Scientist: The target is a four-helix bundle copper-binding protein from Bacillus weihaiensis, and the binder is a 78-residue minibinder.

Target sequence: MYTKAYKEEWNVNHQQIQECIQACIEAMTASNACYSACLEEDHVKEMTECIKLDRECADICRVAITSMQTHSPFMMEICKLCADVCEACAKECDKHPHDHCRKCAEACYRCANLCRNMSA

Starting design: MTEEEIKEKILAALGSERELEQILERVENAREFFKSGKIKEAKAREKLEAMAEGYLKGNEELAEEFADFYFDKIMRER

How does the binder sit?

Colleague: Mostly along its second helix. Binder Arg18 and Arg26 form salt bridges with target Glu87 and Asp94, while binder Gln22 and Asn29 hydrogen-bond to target Asn113 and Asp94. Binder Phe33 and Lys38 meet the target loop around Pro97, and Lys43, on the third helix, pairs with target Asp99. All structures and binding effects here are computed, not measured.

Scientist: Take R18Q/Y55E. Besides its salt bridge, binder Arg18 lies against the like-charged target Arg116, while binder Tyr55 grazes target Tyr109 and Asn113.

Colleague: The pair is predicted to destabilize the complex severely, and no reliable binding pose emerges. Glutamine cannot form the salt bridge, but either mutation could be responsible.

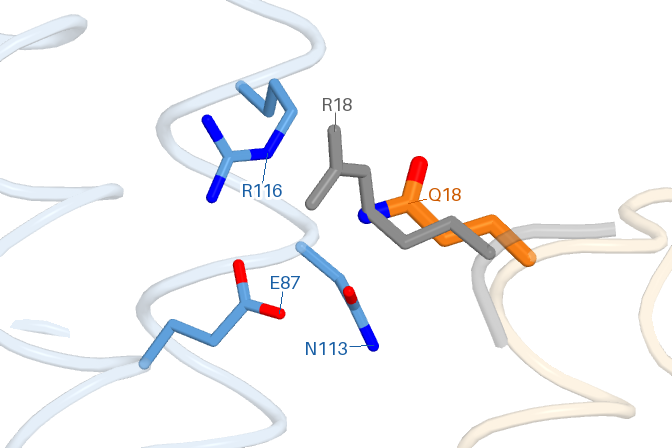
R18Q beside target Glu87, Asn113 and Arg116, with the old side chain gray, the new one orange and target residues blue. Here and below, any dashes link polar atoms that lie close in one sampled model; the text counts only contacts that most of the models share.

Scientist: What about E25L? Binder Glu25 only brushes target Lys91 and Tyr109.

Colleague: Computed binding is essentially unchanged, so the starting design remains the current lead. Leucine rests against Lys91, perhaps gaining about as much in nonpolar contact as it gives up in charge attraction.

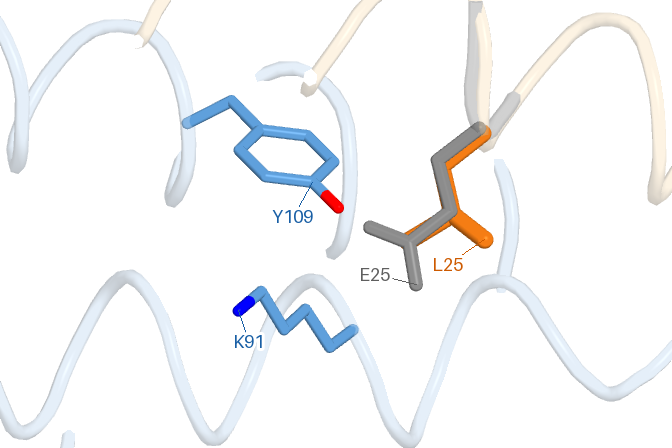
E25L with target Lys91 and Tyr109.

Scientist: And R26Y? Binder Arg26 lies against target Tyr109 as well as pairing with Asp94.

Colleague: The predicted effect is strongly negative, and the binder's placement becomes uncertain. Tyrosine offers a flat surface but no positive charge, which Asp94 probably needs in a partner.

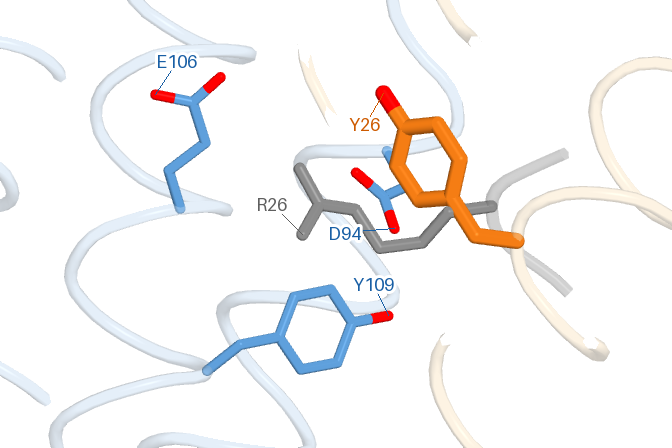
R26Y with target Asp94, Glu106 and Tyr109.

Scientist: Suppose the same arginine, between target Asp94 and Tyr109, becomes asparagine: R26N.

Colleague: Computed binding falls sharply, again without a dependable pose. Asparagine is polar but short and neutral, so it likely replaces neither the salt bridge nor the contact with the ring.

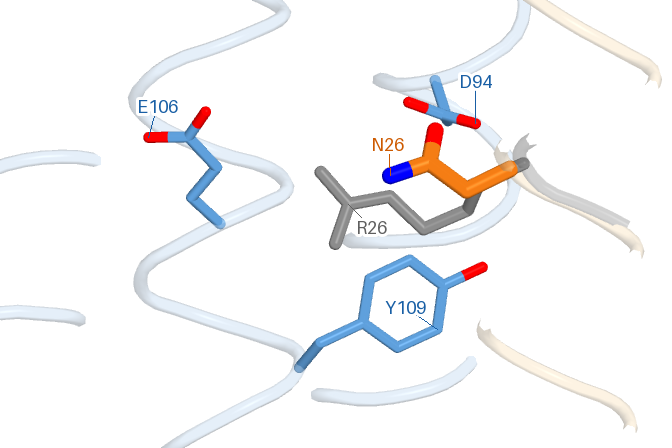
R26N laid onto the earlier design's pose, with target Asp94, Glu106 and Tyr109.

Scientist: R18E reverses the binder's charge next to target Glu87 and Arg116. What happens?

Colleague: In this design it is predicted to destabilize the complex greatly, leaving the pose unresolved. Glutamate could repel Glu87, but it could also attract Arg116, so charge alone is an incomplete explanation.

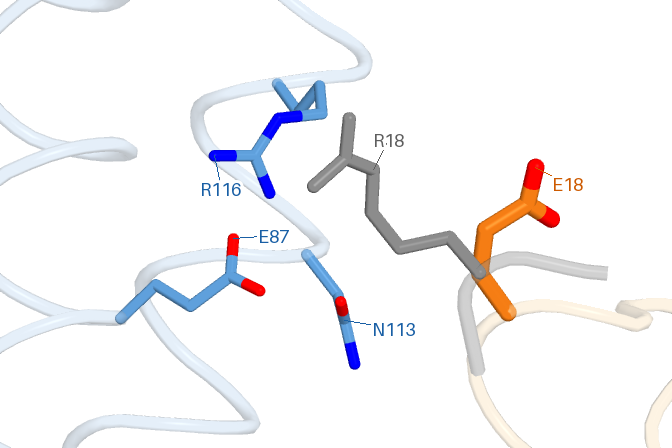
R18E with target Glu87, Asn113 and Arg116.

Scientist: How about R18Y/E25M? That replaces the binder's partner for target Glu87 and its light contact with target Lys91 and Tyr109.

Colleague: The predicted effect is heavily negative, with no trustworthy pose to inspect. Since leucine is tolerated at binder position 25, I suspect the loss of Arg18, though the two mutations aren't separated.

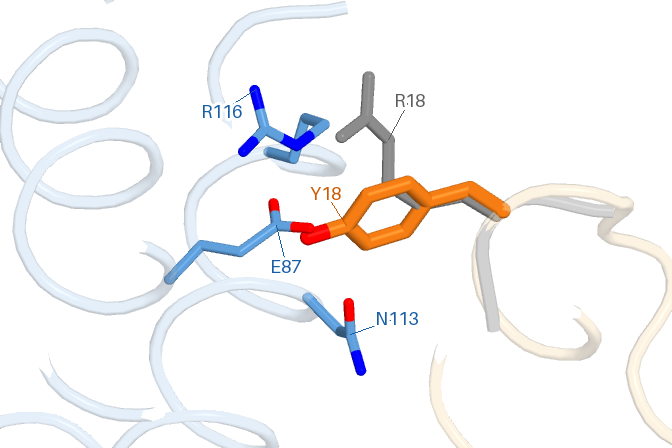
R18Y laid onto the earlier design's pose, with target Glu87, Asn113 and Arg116.

Scientist: In Q22M/K47N, binder Gln22 starts against target Tyr109, hydrogen-bonded to Asn113, and binder Lys47 just reaches target Arg102.

Colleague: Computed binding goes down, and the arrangement of the chains is uncertain. Methionine cannot reproduce the amide's hydrogen bond, which may matter, but shortening Lys47 could also contribute.

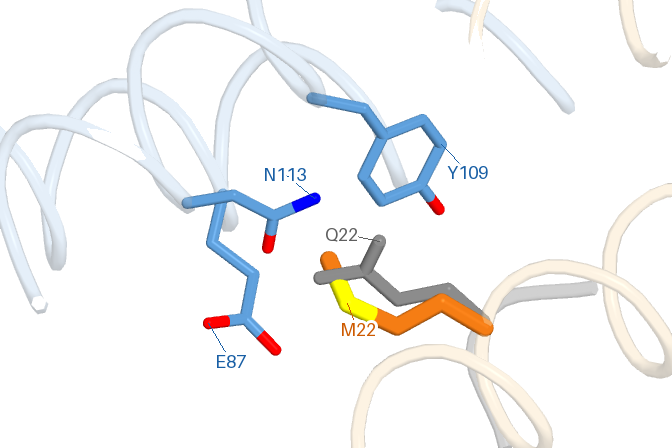
Q22M with target Glu87, Tyr109 and Asn113.

Scientist: What does E25F do, where the binder's glutamate skims target Lys91 and Tyr109?

Colleague: It is predicted to destabilize the complex. The ring lies on Lys91, and binder Arg26 gains a salt bridge to target Glu106, but binder Asn29 loses its hydrogen bond to target Asp94. The bulkier side chain may disturb its neighbors in a way leucine doesn't.

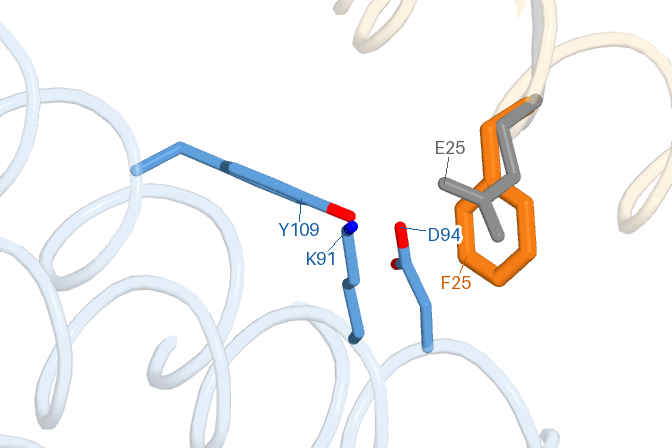
E25F with target Lys91, Asp94 and Tyr109.

Scientist: Then K38Y, in the binder loop, where the lysine leans on target Pro97?

Colleague: The predicted effect is negative. Aromatic rings often stack well on proline, but this tyrosine makes no lasting contact with the target. The flexible lysine presumably reaches Pro97 more easily.

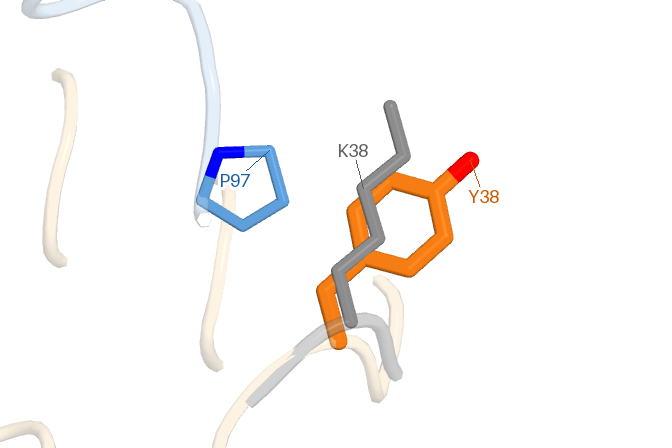
K38Y with target Pro97.

Scientist: R18K/E25K puts lysines at the binder position bridging to target Glu87 and the one grazing target Lys91 and Tyr109.

Colleague: Computed binding drops steeply, and no convincing pose is found. Lysine may lack the reach and broad hydrogen-bonding head of Arg18, or the new Lys25 may repel target Lys91. This variant can't distinguish the two.

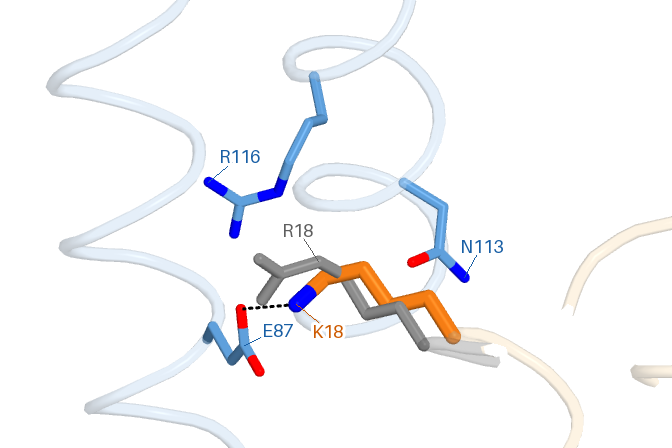
R18K with target Glu87, Asn113 and Arg116.

Scientist: And R18Q alone, replacing the binder arginine beside target Glu87 and Arg116?

Colleague: It is predicted to destabilize the complex, though less than R18Q/Y55E. The pose is again unreliable. Arg18's contacts seem to matter in the starting design, and Y55E probably adds a cost of its own.

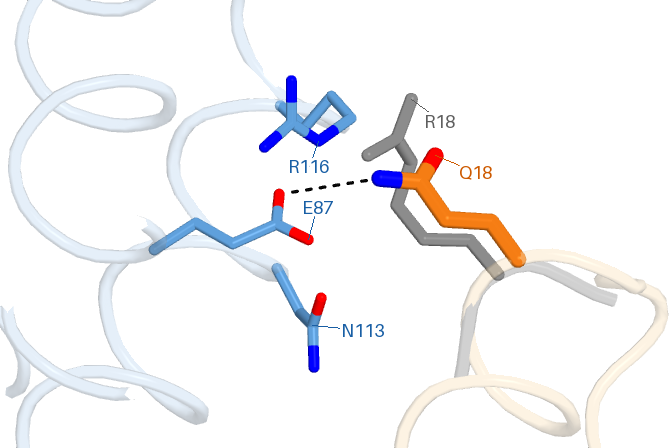
R18Q with target Glu87, Asn113 and Arg116.

Scientist: What about F33N? Binder Phe33 covers target Lys95, His96 and Pro97.

Colleague: Computed binding goes up, and this variant becomes the current lead. Asparagine touches those residues and target Asp94 only lightly, while binder Asn29 now nestles against Asp94. A small polar side chain may suit the loop's exposed backbone and let the helix settle.

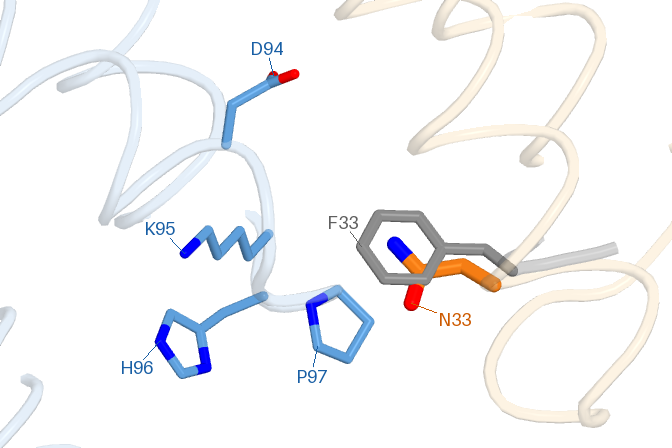
F33N with target Asp94, Lys95, His96 and Pro97.

Scientist: With Asn33 in the binder, how does R26Y fare? The arginine still contacts target Asp94 and Tyr109.

Colleague: The predicted effect is strongly negative here too, with no well-defined pose. Seeing this in both backgrounds supports the idea that the salt bridge to Asp94 anchors the interface.

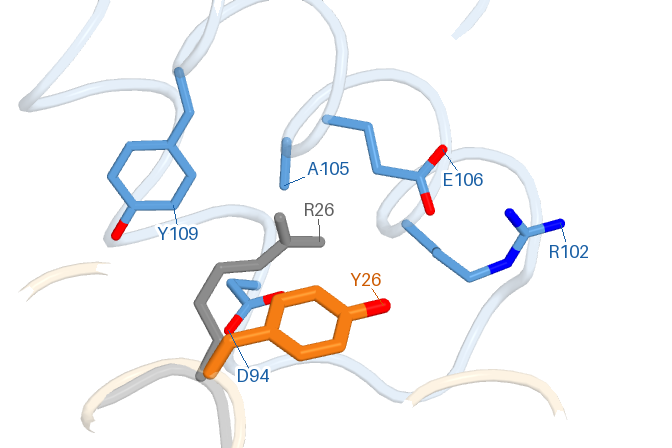
R26Y laid onto the earlier design's pose, with target Asp94, Arg102, Glu106 and Tyr109.

Scientist: E46W is on the binder's third helix, where Glu46 has no persistent contact with the target.

Colleague: Computed binding plunges, and the binder has no clear placement. The contacts don't explain it. Tryptophan might crowd the interface or disturb the binder itself.

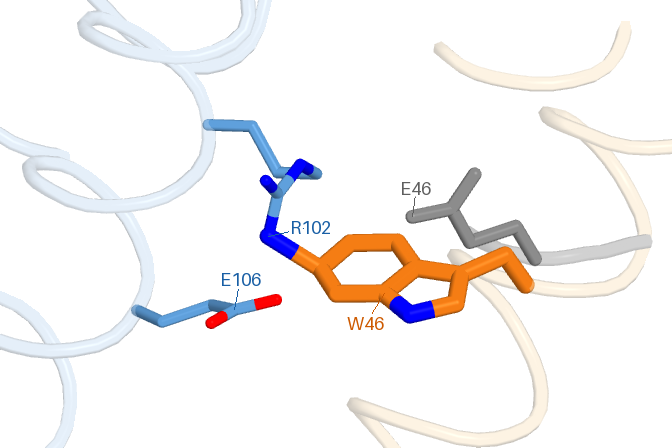
E46W with target Arg102 and Glu106.

Scientist: Binder Met51, on that helix, also makes no consistent contact. What does M51I do?

Colleague: It is predicted to stabilize the complex and joins F33N in the current lead. Isoleucine doesn't engage the target either, so the effect is probably indirect, perhaps through how the binder's helices fit together.

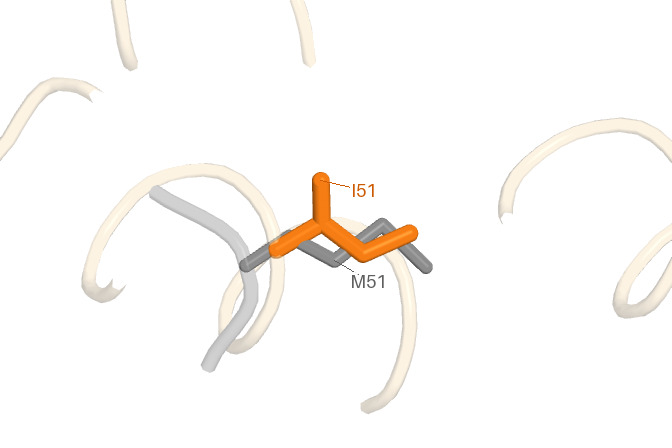
M51I, with no target residue close enough to be drawn.

Scientist: And E19L, where the binder's glutamate rests against target Asn113?

Colleague: The predicted effect is neutral, and the current lead keeps Glu19. Leucine makes the same contact, suggesting that the charge matters little there.

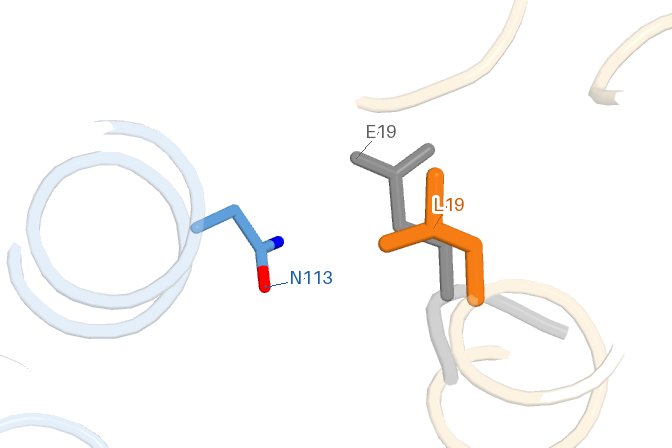
E19L with target Asn113.

Scientist: What does R18E do in the current lead? Binder Arg18 still pairs with target Glu87, close to Arg116.

Colleague: This time computed binding holds about level, and Arg18 is retained. Glutamate forms a salt bridge with Arg116 while sitting near Glu87, so the attractive and repulsive partners trade places. The same mutation carries a large predicted cost in the starting design, so F33N and M51I may make the pose less dependent on this position.

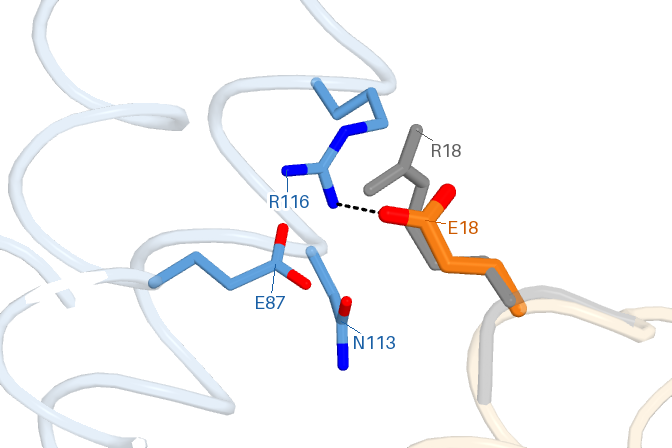
R18E with target Glu87, Asn113 and Arg116.

Scientist: Consider K47R/A50Y. Binder Lys47 lightly touches target His96 and Arg102, and binder Ala50 just meets target Glu106.

Colleague: Together they are predicted to stabilize the complex, and both enter the current lead. Arg47 hydrogen-bonds to the backbone of target His96 and Pro97 and lies along Arg102 despite their like charges. Tyr50 sits against Arg102 and Glu106. The larger side chains plausibly fill out a thin part of the interface, but neither can be credited alone.

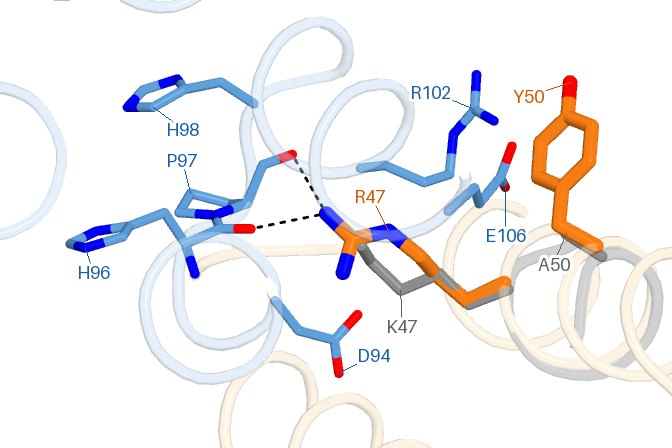
K47R/A50Y with target Asp94, His96, Pro97, His98, Arg102 and Glu106.

Scientist: And N29R? Binder Asn29 hydrogen-bonds to target Asp94 and fits against both it and Lys95.

Colleague: Computed binding goes down. Arginine still touches Asp94, but without the hydrogen bond or a salt bridge. Binder Asn33 shifts its backbone hydrogen bond from target Lys95 to Asp94, and binder Lys38 picks up the Lys95 backbone. Binder Glu19 loses target Asn113, and binder Glu46 comes near the like-charged target Asp99. The long side chain seems to nudge the whole interface.

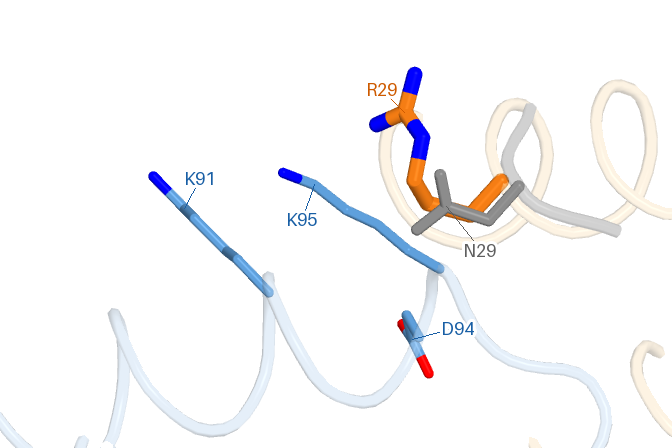
N29R with target Lys91, Asp94 and Lys95.

Scientist: So which design comes out best?

Colleague: The one carrying F33N/K47R/A50Y/M51I. Its predicted binding is far better than that of the starting design, and its interface is modelled with confidence.

Final design: MTEEEIKEKILAALGSERELEQILERVENARENFKSGKIKEAKARERLEYIAEGYLKGNEELAEEFADFYFDKIMRER

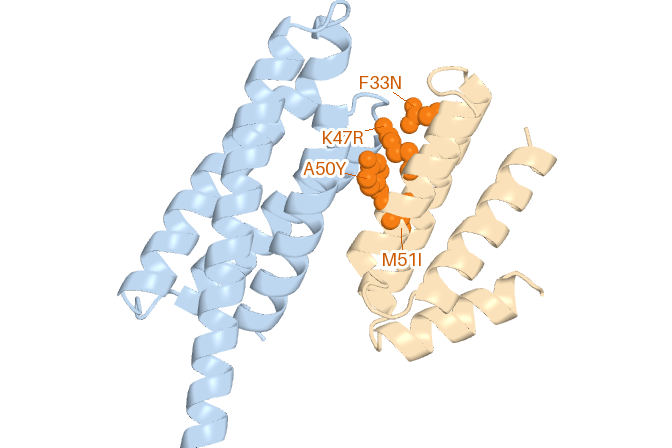
The whole final complex, with the target pale blue, the binder pale orange and the side chains that differ from the start as orange spheres.

Scientist: What does this target want from a binder?

Colleague: The predictions favor a polar second helix centered on target Asp94 and Tyr109, with arginine at binder position 26 and a short amide at 29. They also support keeping binder Gln22 against target Tyr109 and Asn113, though it is only changed in a pair. At binder position 18, arginine is the safest choice for target Glu87, with glutamate tolerated only in the later background.

Around the target's Lys95 to Pro97 stretch, they favor asparagine at binder position 33 and flexible lysine at 38, while binder Lys43 keeps its pairing with target Asp99. On the third helix, they favor Arg47 and Tyr50 together, reaching the target's loop backbone, Arg102 and Glu106, with Ile51 apparently helping indirectly.

Binder positions 19 and 25 accept leucine with no predicted gain. The predictions argue against replacing Arg26, putting arginine at 29, or placing aromatic rings at 25, 33, 38 or 46.